Scientist: The site on this Rhizobium DUF2591 domain-containing protein mixes strand backbone, aromatic rings and charged side chains. How does a binder cover the greasy parts while satisfying the polar ones?

The target is: MNIVDVIKDLNSANEGTRVLDEQLAQLLGWARRTKSLSDVSKGEKKAKEPWHSGDSPDPRKVPFYTSNLGHAFQFAEELCPRARLGSSWEDRRGSARINDDRYVQAATPQIALCIAALMTAMRGGLFSQPSS

The starting 87-residue minibinder is: MAELEVGDYRLRLHVRRLGENRWLVLIEVVNPDDGTEVSFPIDVEYDPDGESRRFFLWKDDEDAIEVLSEVLIHDEVREAIREEAGI

In silico complex, binder last:
Amino acid sequence: MNIVDVIKDLNSANEGTRVLDEQLAQLLGWARRTKSLSDVSKGEKKAKEPWHSGDSPDPRKVPFYTSNLGHAFQFAEELCPRARLGSSWEDRRGSARINDDRYVQAATPQIALCIAALMTAMRGGLFSQPSS
Amino acid sequence: MAELEVGDYRLRLHVRRLGENRWLVLIEVVNPDDGTEVSFPIDVEYDPDGESRRFFLWKDDEDAIEVLSEVLIHDEVREAIREEAGI
């Protein structure tokens, strides 16, 4: 799964979809539920767990990030926990703004906010390389 | 001031101009069961060149986001704000 391809799909979407929601959830570590099943109780002594290549989480448990605005804010806050997050309705589309960055526009406020969060996280290096 | 009902919410909208193309809107939500009122601010921007209006919700309080997102999705709410603001 390529983050740039997810952003392209979000930009092309006319509405939220569960496929997009699942892709966003995977970026937030939904493939890490095996960590919650670990009874080892070792906690998180390692720097970061690697991304799992396993199946996506049960789609029925995935938040509706691309169609529910509150869920979209949860997605953005997870990626950008100290940022000021804004989303808006424009006439026939949505927009979003993180801090004082340029507006991001998309078909809906939810999609715009998800894109803005991904782009901001990429600039911060979250997805481009393991960091300490 | 405008009054309207959308979904399960009774709303009062107070629109105040902040600048040439900027407005503050206080959205009063009235609880029908006990009559309590909670007000939520949003920013409204108007771009006359593109003839676009932005009804901005900034993350501040999770309860506010939940209520405001259910309110602002309604065309009737945004239209009432446009009429009060004259945009």
């Amino acid at each position: 799964m390529n983050i740039v391809d997810v952003i392209k799909d979000l930009n092309s979407a006319n509405e939220g979809t569960r496929v997009l929601d699942e892709q966003l959830a995977q970026l937030l570590g939904w493939a890490r539920r095996t960590k919650s099943l670990s009874d080892v109780s070792k906690g998180e002594k390692k720097a970061k767990e690697p991304w799992h290549s396993g199946d996506s989480p049960d789609p029925r448990k995935v938040p509706f990030y691309t169609s529910n605005l509150g869920h979209a804010f949860q997605f953005a806050e997870e990626l950008c926990p100290r940022a000021r997050l804004g989303s808006s309705w424009e006439d026939r589309r949505g927009s979003a703004r993180i801090n004082d960055d340029r507006y991001v526009q998309a078909a809906t406020p939810q999609i715009a906010l998800c894109i803005a969060a991904l782009m901001t996280a990429m600039r911060g290096g979250l997805f481009s390389q393991p960091s300490s | 001031m405008a009054e309207l009902e959308v979904g399960d919410y009774r709303l009062r909208l107070h629109v105040r101009r902040l600048g040439e193309n900027r407005w503050l809107v206080l959205i009063e939500v009235v609880n029908p069961d006990d009559g309590t009122e909670v007000s939520f601010p949003i920013d409204v921007e108007y771009d006359p060149d593109g003839e676009s209006r932005r009804f901005f919700l900034w993350k501040d309080d999770e309860d506010a986001i939940e209520v405001l997102s259910e309110v602002l999705i309604h065309d009737e709410v945004r239209e009432a704000i446009r009429e009060e603001a004259g945009i």

Colleague: It begins by pairing its fifth strand with a target strand and laying a helix alongside. All structures and mutation effects here come from computational prediction, not measurement. Each variant is compared with the template, the best design so far. Residues are the binder's unless I call them the target's.

Scientist: In the binder's first helix, Ser69 touches target Leu69, and Leu72 touches target Trp89. Could Ser69→Gln with Leu72→Met cost some grip?

Colleague: No, the predicted grip tightens greatly, making this the template. Both contacts persist, and Gln69 hydrogen-bonds to the backbone of target Leu69 and Gly70. Its longer reach may explain the gain, though Met72 could contribute.

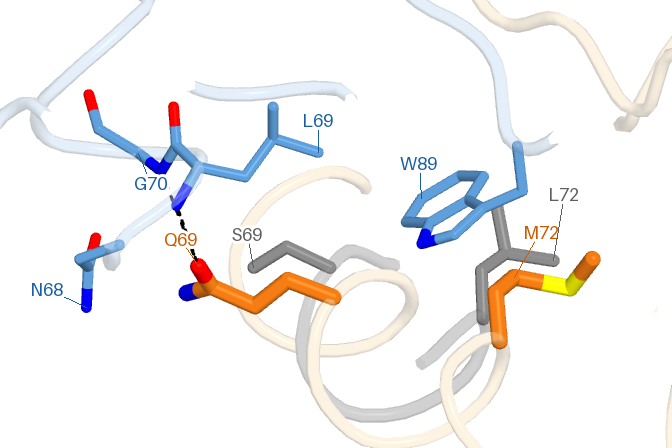
Ser69→Gln and Leu72→Met beside target Leu69, Gly70 and Trp89, with old side chains gray, new ones orange and target residues blue. Dashes in these pictures mark polar contacts in a single prediction; the text goes by what most predictions agree on, which may be fewer bonds.

Scientist: Leu68 grazes target Trp89, and Gln69 holds those backbone bonds. What is the verdict on Leu68→Ile with Gln69→Tyr?

Colleague: Much looser, as modelled, with no reliable placement. A bulky ring may not fit where glutamine bonds.

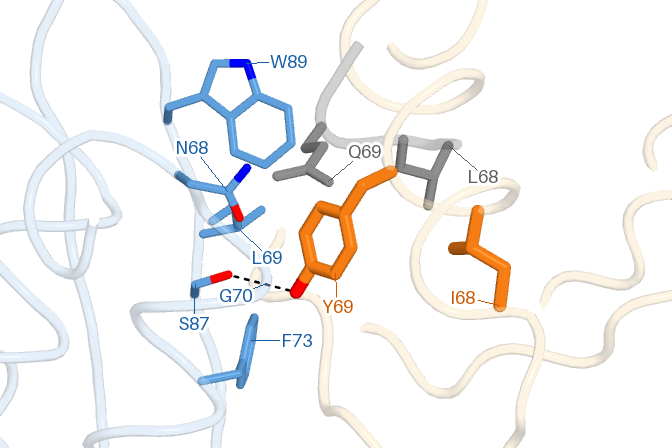
Gln69→Tyr and Leu68→Ile with target Leu69, Phe73 and Trp89.

Scientist: Strand residue Phe55 pairs backbones with target Trp89 and leans against it. Loop residue Lys59 meets target Phe73, Leu85 and Glu77. Are Phe55→Arg, Lys59→Ala and Gln69→Thr together harmful or helpful?

Colleague: Very harmful, the prediction says. The arrangement is uncertain, but removing a ring, a salt bridge and glutamine's reach plausibly strips too much.

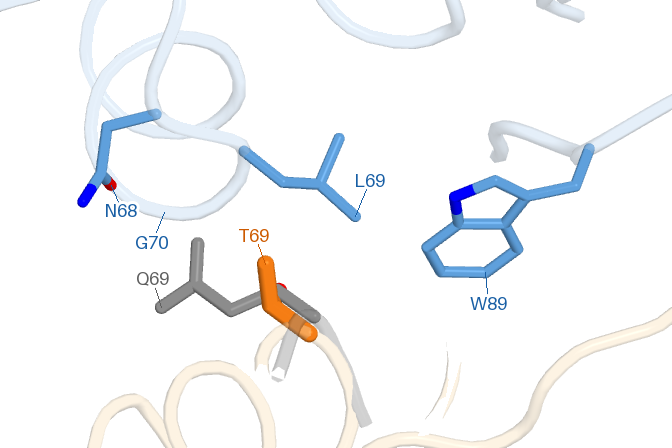
Gln69→Thr overlaid near target Asn68, Leu69 and Gly70.

Scientist: Phe56 covers target residues 86 to 88, Arg97 and Tyr103. Ile73 brushes target Trp89, and Asp75, in the second helix, has no steady partner. Do Phe56→Thr, Ile73→Asp and Asp75→Glu hold the target more firmly?

Colleague: Yes, more firmly by prediction, and all three carry forward. Thr56 hydrogen-bonds to target Ser88 and Asp73 to target Trp89, while Glu75 forms a salt bridge with target Arg92. These polar matches seem jointly to outweigh the lost ring.

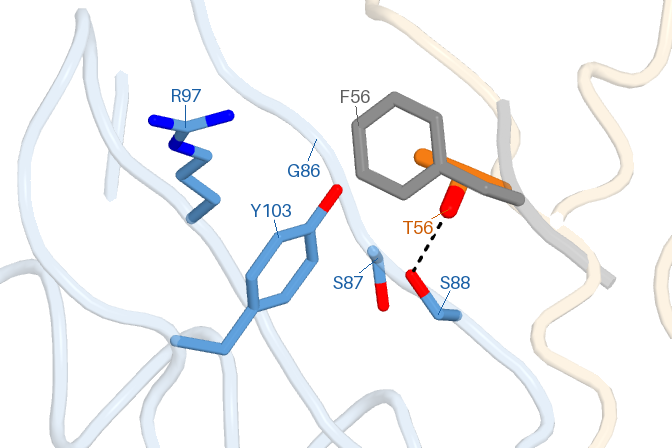
Phe56→Thr with target Gly86, Ser88, Arg97 and Tyr103.

Scientist: Ser52 skims target Glu90 and Asp91, and Glu66 hydrogen-bonds to target Asn68. Does Ser52→Phe with Glu66→Pro retain, exceed or fall short of the template's binding?

Colleague: It is predicted to fall far short. Phe52 only grazes target Trp89, Pro66 loses contact, and the Asp73 and Glu75 links vanish. Proline, lacking a backbone NH, may distort the helix.

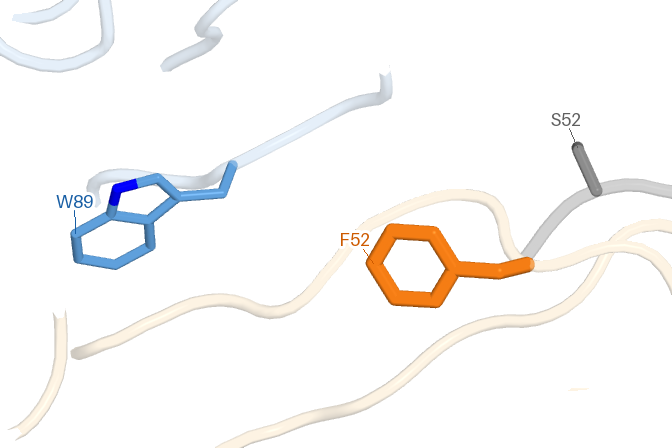
Ser52→Phe overlaid near target Trp89.

Scientist: Glu45, on the fourth strand, hardly reaches target Tyr103, while Lys59 pairs its charge with target Glu77. Could Glu45→Val with Lys59→Met weaken the grip?

Colleague: Yes, the computed grip loosens sharply, leaving no trustworthy geometry. Methionine keeps lysine's greasy length without its charge, which may matter, although valine could share the blame.

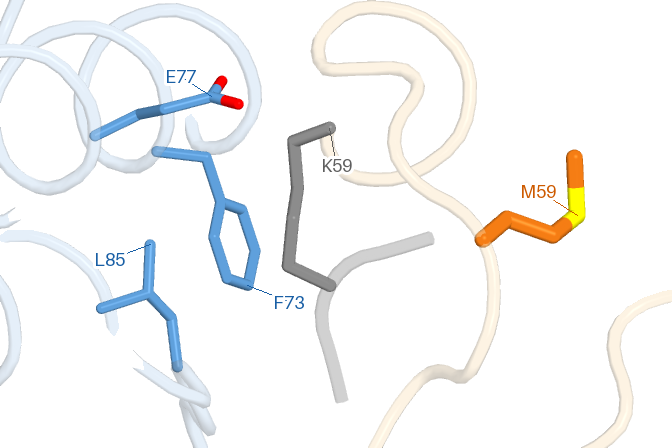
Lys59→Met overlaid near target Phe73, Glu77 and Leu85.

Scientist: From those same contacts, is Glu45→Trp with Lys59→His tighter, looser or the same?

Colleague: Far looser in the model. Trp45 finds no stable partner, and His59 only brushes target Phe73 and Leu85. Histidine is shorter and mostly neutral, so probably a poor stand-in for lysine.

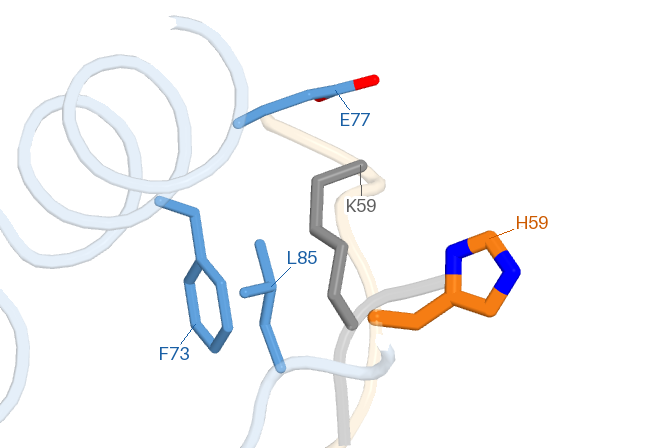
Lys59→His with target Phe73, Glu77 and Leu85.

Scientist: Phe55 rests on target Trp89, and Trp58 lies across target Arg84, Leu85, Gly86 and Arg97. Does Phe55→Thr with Trp58→His help or harm the complex?

Colleague: The expected harm is large. No dependable structure emerges, but shrinking both aromatic side chains presumably buries less surface along the strand.

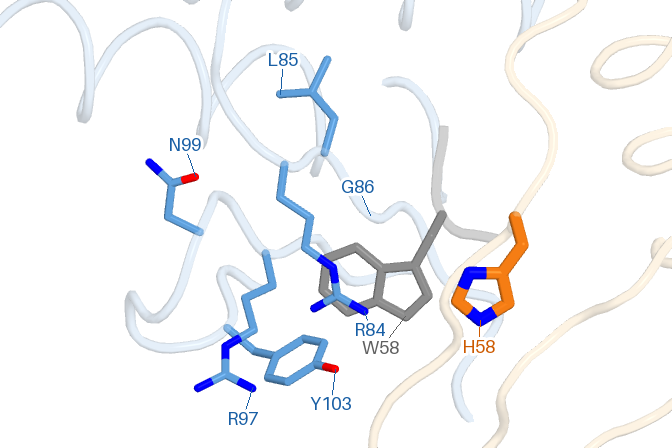
Trp58→His overlaid near target Arg84, Leu85, Gly86 and Arg97.

Scientist: Thr56 bonds to target Ser88, and Glu75 to target Arg92. I'm curious whether Thr56→Gln with Glu75→Ala binds more firmly.

Colleague: No, less firmly, as computed. Gln56 hydrogen-bonds to target Tyr103 and the backbone of target Ser87, while Ala75 loses the salt bridge. That loss, or the cost of immobilising a flexible glutamine, may outweigh the new bonds.

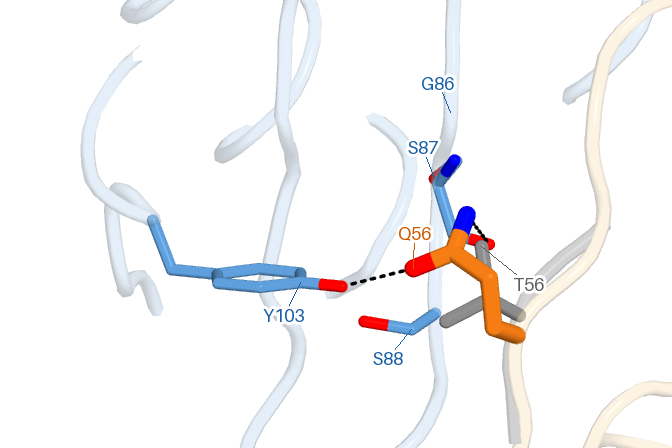
Thr56→Gln with target Ser87, Ser88 and Tyr103.

Scientist: Trp58→His with Glu75→Ile alters the ring against target Arg84 and Arg97 and the acid facing target Arg92. Does it match, beat or trail the template?

Colleague: It trails badly in predicted binding. Neither new residue keeps steady contact, the binder shifts, and Lys59 loses its backbone bond to target Leu85. Tryptophan may brace this end of the strand.

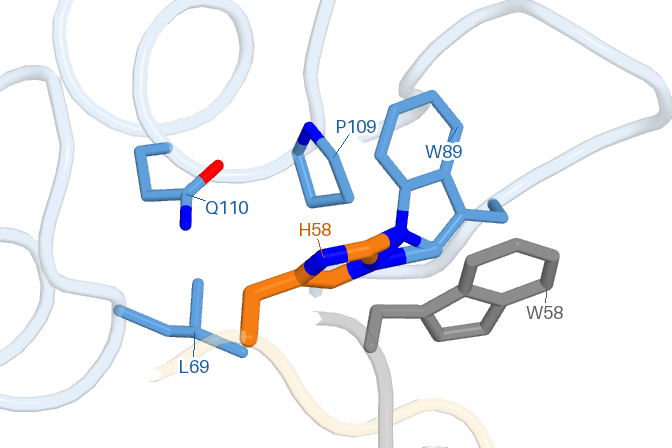
Trp58→His in an overlay showing target Leu69, Trp89, Pro109 and Gln110.

Scientist: Arg54 lies against target Ser88 and Tyr103 and salt-bridges target Glu90. Gln69 now bonds to the backbone of target Ser67 and Leu69. Could Arg54→Tyr with Gln69→Ala cost grip?

Colleague: Yes, the modelled grip loosens greatly. Tyr54 touches target Ser95 and Tyr103, and Ala69 still meets target Leu69, but the polar links are gone. Packing alone apparently cannot replace them.

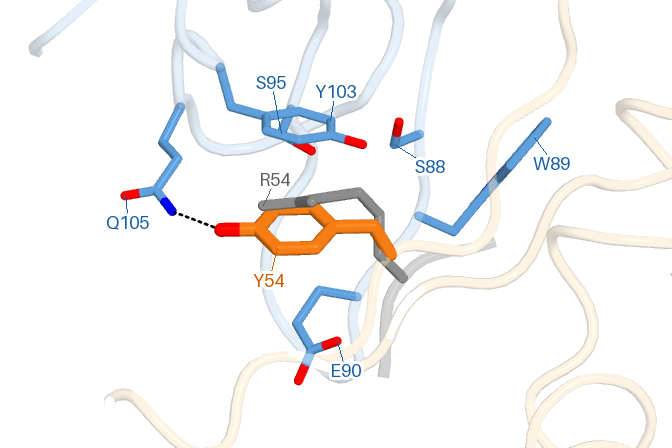
Arg54→Tyr with target Glu90, Ser95 and Tyr103.

Scientist: Helix residues Val67 and Leu68 have no lasting target contact in this template. Your verdict on Val67→Thr with Leu68→Met?

Colleague: Tighter by prediction, so this becomes the template. Neither new residue steadily touches the target. Arg53 trades its backbone bond with target Asp91 for a salt bridge, while Leu57 leaves target Phe73 and Glu75 leaves target Arg92. The contacts don't explain the gain.

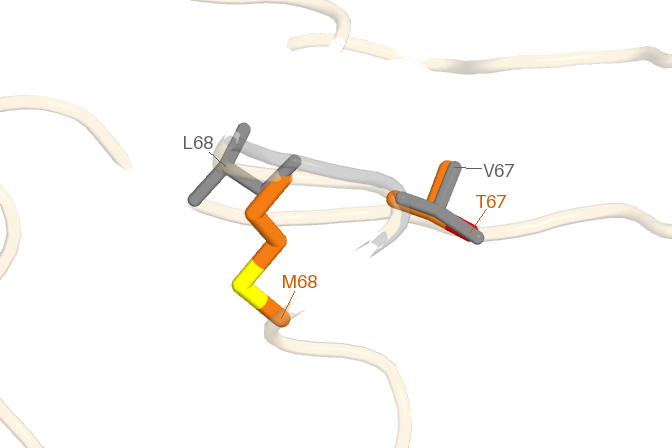
Val67→Thr and Leu68→Met, with no target residue near enough to draw.

Scientist: Leu24, on the third strand, has no regular target partner, and Arg53 has that salt bridge. Is Leu24→Arg with Arg53→Ala harmful or helpful?

Colleague: Neither; it is predicted to be roughly neutral, and the template stays. Ala53 barely reaches the target, but Glu75 regains target Arg92, perhaps compensating.

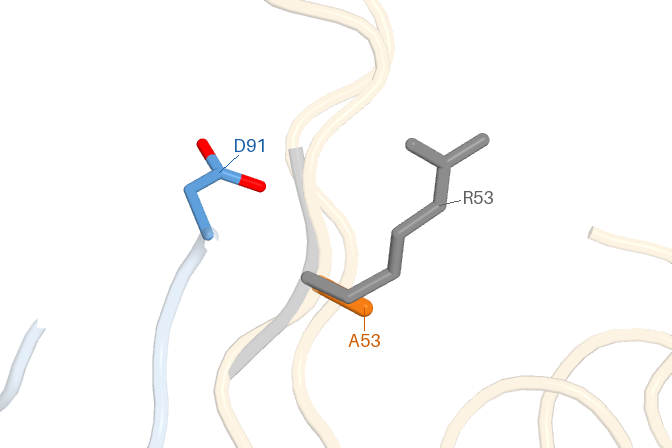
Arg53→Ala with target Asp91.

Scientist: Thr56 bonds to target Ser88, Trp58 covers target Arg84 and Arg97, and Gln69 holds target backbone. Would Thr56→Ser, Trp58→Tyr and Gln69→Tyr leave the target more firmly bound?

Colleague: No, far less firmly in the prediction, with no credible placement. Tyrosine may be too small at 58 or too bulky at 69, but the three effects cannot be separated.

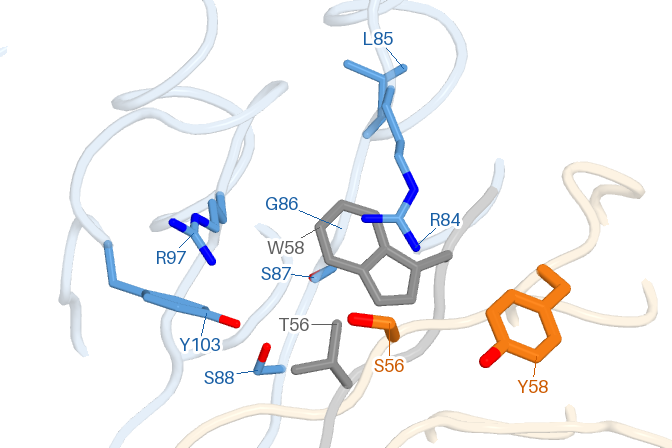
Trp58→Tyr and Thr56→Ser overlaid near target Arg84, Ser88 and Arg97.

Scientist: Arg54 still pairs with target Glu90, while Lys59 touches target Phe73 and shares a backbone bond with target Leu85. Does Arg54→Leu with Lys59→Ser retain, exceed or fall short of the template's binding?

Colleague: Its computed binding falls short. Leu54 keeps the packing without the salt bridge, and Ser59 merely skims its neighbours. Lost charge and lost length are both plausible causes.

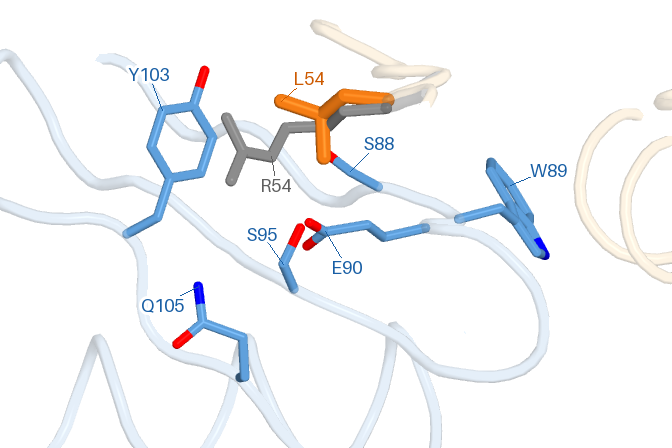
Arg54→Leu with target Ser88, Glu90 and Tyr103.

Scientist: Arg53 pairs with target Asp91, and Asp73 hydrogen-bonds to target Trp89. Could Arg53→Asn with Asp73→Lys loosen the hold?

Colleague: Yes, the predicted hold loosens greatly. Both links disappear, as does Gln69's bond to target Ser67. Since alanine is tolerated at 53 in another pairing, suspicion falls on Lys73, whose side chain cannot accept a hydrogen bond from tryptophan.

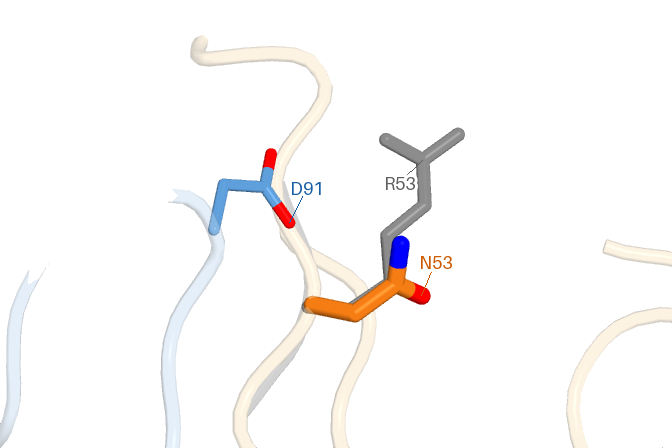
Arg53→Asn with target Asp91.

Scientist: Which design comes out best overall?

Colleague: The one carrying Phe56→Thr, Val67→Thr, Leu68→Met, Ser69→Gln, Leu72→Met, Ile73→Asp and Asp75→Glu. Its interface is confidently modelled, and its predicted binding is far better than the start's.

Its sequence is: MAELEVGDYRLRLHVRRLGENRWLVLIEVVNPDDGTEVSFPIDVEYDPDGESRRFTLWKDDEDAIETMQEVMDHEEVREAIREEAGI

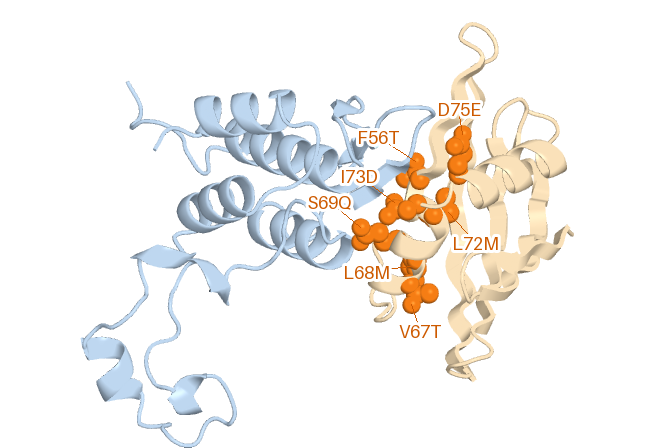
The final complex, with the target pale blue, the binder pale orange and side chains that differ from the start as orange spheres.

Scientist: So what does this target want from a binder?

Colleague: The predictions favor backbone pairing from binder positions 55, 57 and 59 to target Trp89, Ser87 and Leu85. Along that stretch they favor arginine at 54 for target Glu90, an aromatic ring at 55, a small polar threonine at 56, a broad tryptophan at 58 and a long lysine at 59. On the helix, they favor glutamine at 69 to reach target backbone, with methionine at 72 and a hydrogen-bond acceptor at 73 around target Trp89. Thr67 with Met68 helps for unclear reasons, while the salt bridges at 53 and 75 each seem dispensable.

They disfavor shrinking 55 or 58, replacing Arg54, Lys59 or Gln69, putting proline in the helix, and reversing the charge at 73. Because every variant combines mutations, each single-position preference remains an inference.